The binder covers a strand and a neighbouring helix on a Bet v I/Major latex protein domain-containing protein from Coptis chinensis. All structures and binding outcomes here are computed, and none is an experimental measurement.

Target sequence: MAGVCKAVSEKEVKCSPHKFYELIKESLHDLPAIFPEGYTDGQILEGDGKSEGSLRLWKYLLPGSTEEMTVKARTAKQDDVNMIIVLYVEEGDVHDHYKHFSVTIQVSPKGGGSLVKWTVEFEKHHGEIPDPHHYLDLFNTLTEKVDAHIHKA

Starting minibinder: GWELESISAVPYEDAYDGETYVVETLYFRSKEDGTLHANPFDYDADDLEYAEEQREEMIEKMLEELDAQ

The two are predicted to dock like this:
Amino acid sequence: MAGVCKAVSEKEVKCSPHKFYELIKESLHDLPAIFPEGYTDGQILEGDGKSEGSLRLWKYLLPGSTEEMTVKARTAKQDDVNMIIVLYVEEGDVHDHYKHFSVTIQVSPKGGGSLVKWTVEFEKHHGEIPDPHHYLDLFNTLTEKVDAHIHKA
Amino acid sequence: GWELESISAVPYEDAYDGETYVVETLYFRSKEDGTLHANPFDYDADDLEYAEEQREEMIEKMLEELDAQ
């Protein structure tokens, strides 16, 4: 009830789970390269940018917005066996609305392809703040960019 | 149960073929605890009949699956 809320996005893609996971993991290093419409800049602040404990700065545009936003996100967990990455926001414009904001990416087998699951865990500053739909829209578009890149490579 | 709350649509252009695609997301809300469940799908912006068929199929499928949880 009170406290942390959850939003879940699930999409099936045709590529193999391992291939999708490795590309999304690698893409976190340079999101503007694969998704320039959504991510305008990225920097490694701590670590190698691809493994657990890395801290990254990203600049991004939510769908429908021209306002450039900034986030510093830590890879709080990276489980390559189960294909799970957890990104925790340590600082960013997202904190104007949410005092807690973390994103879990999980890739798993489904049918002949993969299920890509995004889970956003968030805590609103107050109850009138909307759920983070635009962030899910951003992440779902990233999923399609990664999927399209795999099929062209 | 669950109900369809809103739909979003985000267009993008594929750099390879120059075609415009849409990522459309169906947002479902749990009546029990307010959990948000999102189901995106994509389509060629010019193929509106396919888009409508996929949307209707996804809505029926997801309401059934989510209500069964």
């Amino acid at each position: 009830m009170a406290g942390v809320c959850k939003a879940v996005s699930e999409k099936e893609v045709k590529c193999s789970p391992h291939k999708f996971y490795e590309l999304i993991k690698e893409s976190l290093h340079d999101l503007p390269a694969i998704f320039p419409e959504g991510y305008t800049d990225g920097q490694i602040l701590e670590g190698d940018g691809k493994s657990e404990g890395s801290l990254r700065l990203w600049k991004y545009l939510l769908p429908g917005s021209t306002e450039e936003m900034t986030v510093k996100a830590r890879t709080a967990k990276q489980d390559d066996v189960n294909m799970i990455i957890v990104l925790y926001v340590e600082e960013g414009d997202v904190h104007d609305h949410y005092k807690h904001f973390s994103v879990t990416i999980q890739v798993s087998p489904k049918g002949g392809g993969s299920l890509v699951k995004w889970t956003v865990e968030f805590e609103k500053h107050h109850g009138e703040i909307p759920d983070p739909h635009h962030y899910l829209d951003l992440f779902n578009t990233l999923t399609e960019k990664v999927d399209a890149h795999i099929h062209k490579a | 149960g669950w109900e369809l709350e809103s739909i979003s649509a985000v267009p993008y252009e594929d750099a390879y073929d120059g075609e415009t695609y849409v990522v459309e997301t169906l947002y479902f809300r749990s009546k029990e605890d307010g959990t948000l469940h999102a189901n995106p799908f994509d389509y060629d912006a010019d193929d509106l009949e396919y888009a409508e068929e996929q949307r209707e199929e996804m809505i029926e499928k997801m309401l059934e699956e989510l209500d069964a949880q």

Every replacement is made in the binder, on the best design so far, called the parent sequence.

## Variant 1: T35E

Thr35, on the binder's third strand, only grazes target Lys6. What does T35E do?

Result: Predicted binding is much stronger, and T35E is carried forward. Glu35 forms a salt bridge with Lys6, which probably outweighs the loss of packing between binder His37 and target Val8.

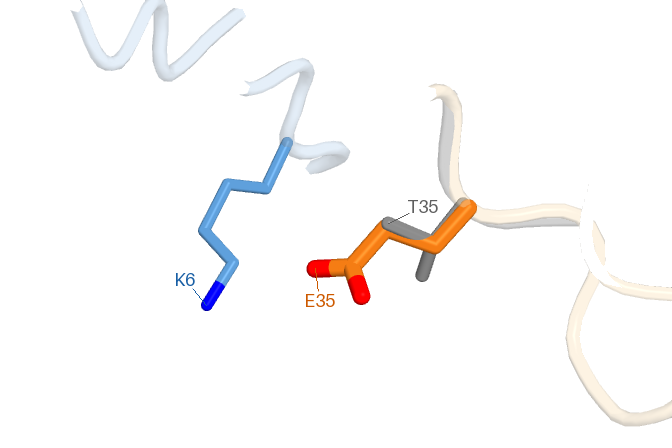
T35E beside target Lys6, with the old side chain gray, the new one orange and the target's residues blue. These views use one predicted model apiece and draw its polar contacts as dashes; the discussion ignores those that don't recur across predictions.

## Variant 2: P40Y

Third-strand Pro40 rests against target Lys11 and Asn140. How does P40Y compare?

Result: It ranks lower and is dropped. Tyr40 also reaches target Thr143 and Glu144, but binder Asp42 loses its salt bridge to Lys11, which may cost more than the added packing returns.

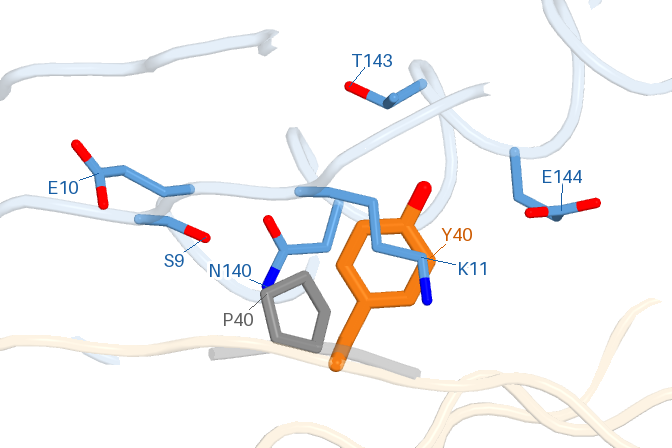
P40Y with target Lys11, Asn140, Thr143 and Glu144.

## Variant 3: E35W

Glu35 pairs with target Lys6. What happens when E35W puts an aromatic side chain here?

Result: The variant scores far below the parent sequence. Trp35 lies against Lys6, and binder Leu36 gains a backbone hydrogen bond to it, but apparently neither makes up for the charge pair.

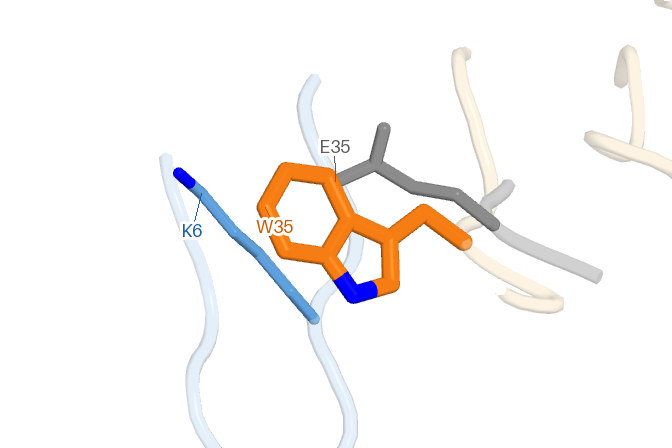
E35W beside target Lys6.

## Variant 4: Y12N

First-strand Tyr12 lies against Glu144 and Lys145 on the target's helix. How does Y12N fare?

Result: The modelled interface deteriorates sharply. The binder sits differently, with Asn12 just brushing target Gly111 and Gly112. A broad ring probably helps seat this strand on the helix.

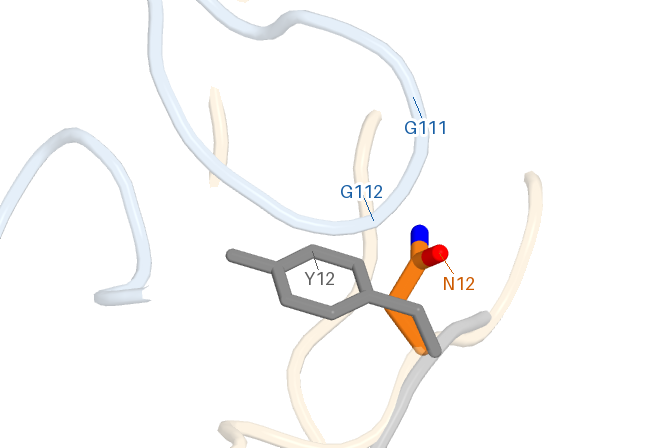
Y12N near target Gly111 and Gly112, with the parent overlaid on the variant's pose.

## Variant 5: A38V

Third-strand Ala38 makes backbone hydrogen bonds with target Val8 and Glu10 and touches Ser9. What follows from A38V?

Result: Predicted binding is far weaker, and no reliable binding arrangement emerges. Where the two backbones pair this closely, a branched side chain probably lacks room.

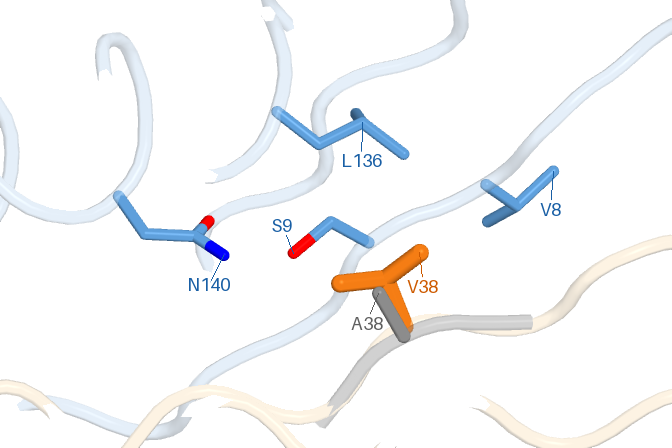
A38V overlaid on the parent's pose, with target Val8, Ser9, Leu136 and Asn140.

## Variant 6: L36N and D42L

On the third strand, Leu36 touches target Ala7 and His133 and pairs with the Val8 backbone. Binder Asp42 forms a salt bridge with target Lys11, close to the like-charged Glu144. What do L36N and D42L do together?

Result: They make a much poorer predicted binder. Asn36 hydrogen-bonds to target Asp131 but gives up His133 and Val8, and the salt bridges to target Lys6 and Lys11 disappear. Either replacement, or both, could be responsible.

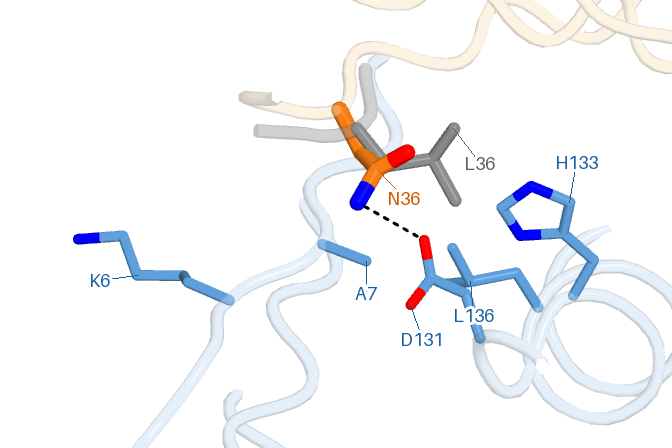
L36N with target Lys6, Ala7, Asp131 and His133.

## Variant 7: E35I

The parent sequence still has Glu35 paired with target Lys6. Where does E35I rank?

Result: It ranks lower, so glutamate stays. Ile35 hardly reaches Lys6, again suggesting that negative charge suits this position better than hydrophobic bulk.

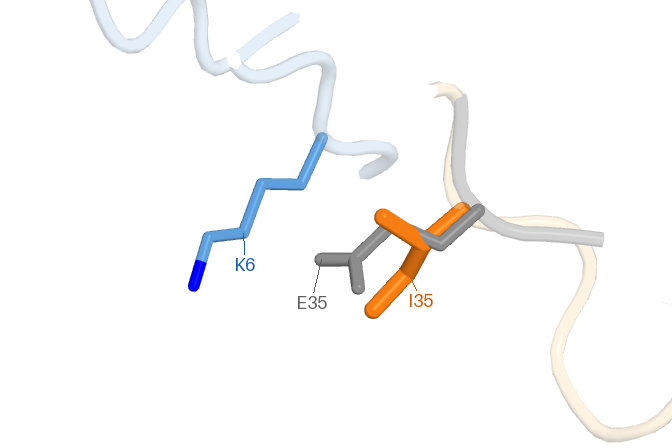
E35I beside target Lys6.

## Variant 8: D17Q

Asp17, in a binder loop, forms a salt bridge with target Lys152. What is the effect of D17Q?

Result: Predicted binding is much weaker. The binder changes position, leaving Gln17 in faint contact with target Lys19. The lost charge may contribute, though one salt bridge need not explain so large a shift.

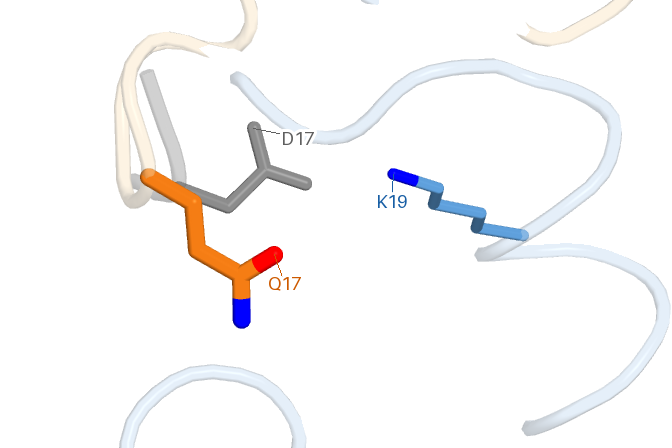
D17Q near target Lys19, with the parent overlaid on the variant's pose.

## Variant 9: H37T

Third-strand His37 leans on target Glu10 and hydrogen-bonds to it. How does H37T compare?

Result: It scores far below the parent sequence, with no dependable placement on the target. Threonine may be too short to cover the target's strand as histidine does.

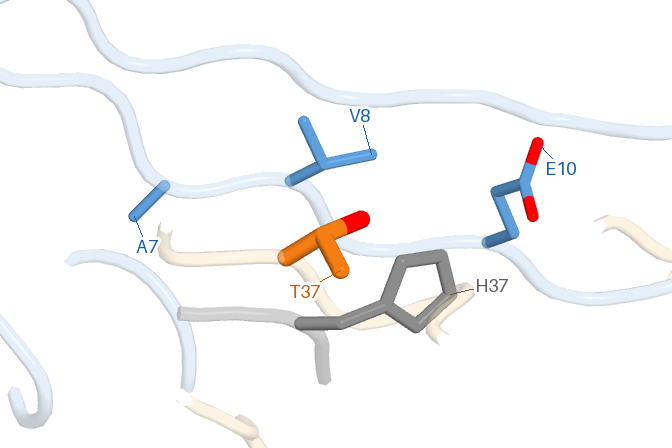
H37T overlaid on the parent's pose, with target Ala7, Val8 and Glu10.

## Variant 10: Y21I

Second-strand Tyr21 makes no lasting contact with the target. What does Y21I do?

Result: The variant ranks higher and becomes the parent sequence. Ile21 has no steady contact either. Binder Val23 gains packing against target Thr141, and binder Tyr27 a hydrogen bond to the target's Asp137 backbone, while binder Glu13 and Asp17 lose their links to target Lys145 and Lys152. These contacts do not clearly explain the gain.

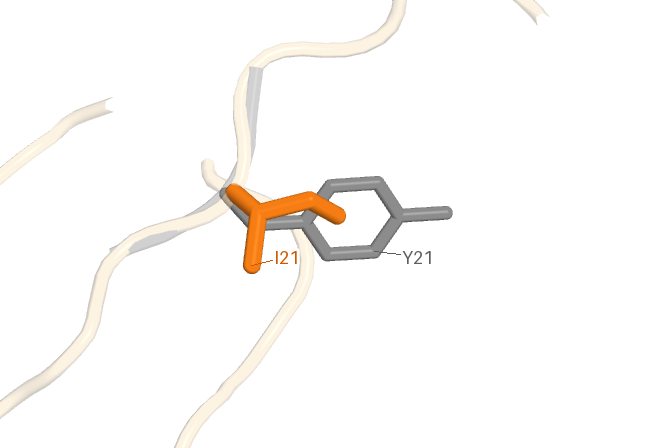
Y21I, with no target residue near enough to draw.

## Variant 11: A38M

Ala38 sits against the target's strand from Val8 to Glu10. How does the long, flexible side chain of A38M fare?

Result: This is a far poorer predicted binder, with no trustworthy pose. Methionine is unbranched, so size is the likelier problem at this position.

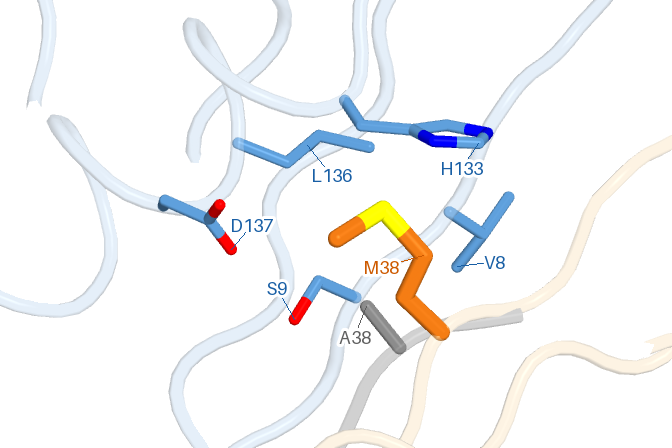
A38M with target Val8, Ser9, His133, Leu136 and Asp137.

## Variant 12: L36E

Leu36 nestles against target Ala7 and His133. What happens when L36E adds a charge?

Result: The modelled interface deteriorates severely, leaving the binder's position uncertain. A carboxylate is probably costly to bury here, especially near target Asp131.

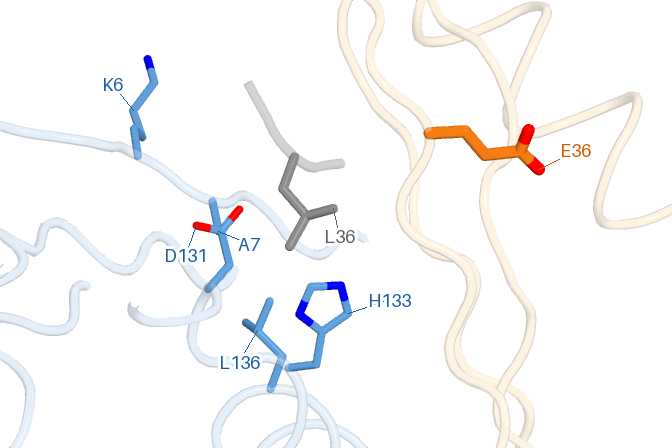
L36E overlaid on the parent's pose, with target Ala7, Asp131, His133 and Leu136.

## Variant 13: N39K

Third-strand Asn39 lightly contacts target Glu10. Where does N39K rank?

Result: It ranks about level with the parent sequence and is not kept. Lys39 only skims target Glu10, Lys11 and Glu12, forming no salt bridge, which may be why its charge matters little.

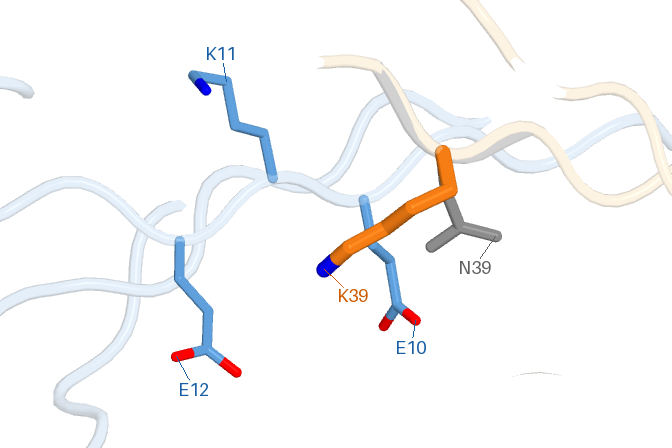
N39K with target Glu10, Lys11 and Glu12.

## Variant 14: E5K and A38Y

First-strand Glu5 hydrogen-bonds to target His133, while binder Ala38 pairs with target Val8 and Glu10. What do E5K and A38Y do together?

Result: Predicted binding is far weaker, and no convincing complex forms. Crowding by Tyr38 would fit the valine and methionine results, but the share due to E5K is unknown.

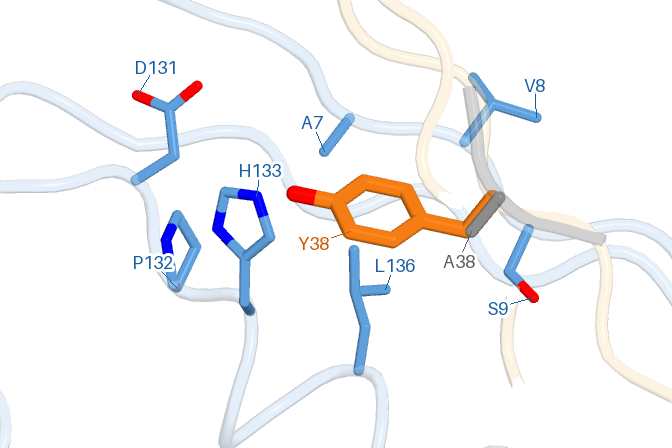
A38Y overlaid on the parent's pose, with target Val8, Ser9, His133 and Leu136.

## Variant 15: Y12F and N39Y

In the parent sequence, Tyr12 now rests on target Lys145, and Asn39 grazes target Glu10. How does Y12F with N39Y compare?

Result: The modelled interface improves, and both replacements are kept. Phe12 covers target Thr141, Glu144 and Lys145, while Tyr39 takes over from binder His37 against Glu10. Better aromatic packing is a plausible cause, but neither replacement can be credited alone.

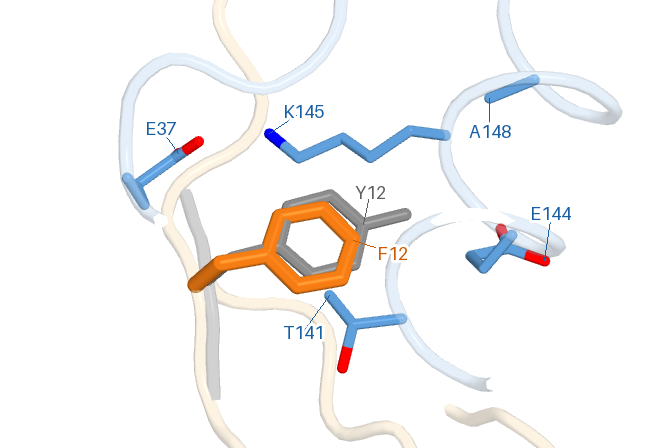
Y12F with target Glu37, Thr141, Glu144, Lys145 and Ala148.

## Variant 16: T25R

Second-strand Thr25 hydrogen-bonds to target Asn140. What follows from T25R?

Result: The variant ranks far lower and cannot be placed with confidence. Arginine is probably too long to fit against the helix and preserve that bond.

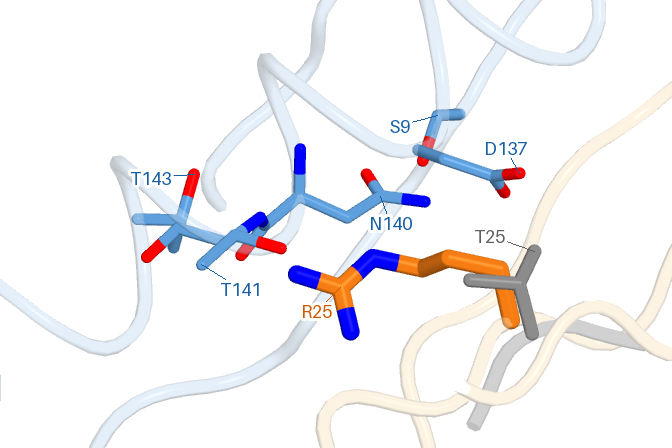
T25R overlaid on the parent's pose, with target Ser9, Asp137, Asn140 and Thr141.

## What the target wants

The best design is variant 15, which carries Y12F, Y21I, T35E and N39Y and scores far above the start.

Final sequence: GWELESISAVPFEDAYDGETIVVETLYFRSKEDGELHAYPFDYDADDLEYAEEQREEMIEKMLEELDAQ

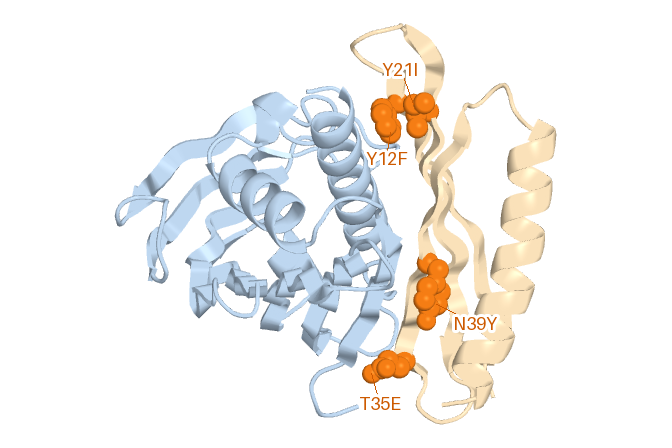
The final complex, with the target pale blue, the binder pale orange and side chains that differ from the start as orange spheres.

Along the target's strand, the predictions favor backbone pairing through binder positions 36 and 38, with hydrophobic leucine at 36 and small alanine at 38. Acidic Glu35 and Asp42 flank this stretch and meet target Lys6 and Lys11. His37 and Pro40 outrank the alternatives tried, and tyrosine is accommodated at 39.

Against the target's helix, they favor an aromatic ring at binder position 12 and a short hydrogen-bonding side chain at 25, with binder Ser8, Val10, Val23 and Tyr27 supplying further contacts. Asp17 and Ile21 are also preferred in the binder, for less obvious reasons.

The predictions argue against bulk at 38 or 25, polar residues at 36, removing the negative charge at 35, and losing the ring at 12.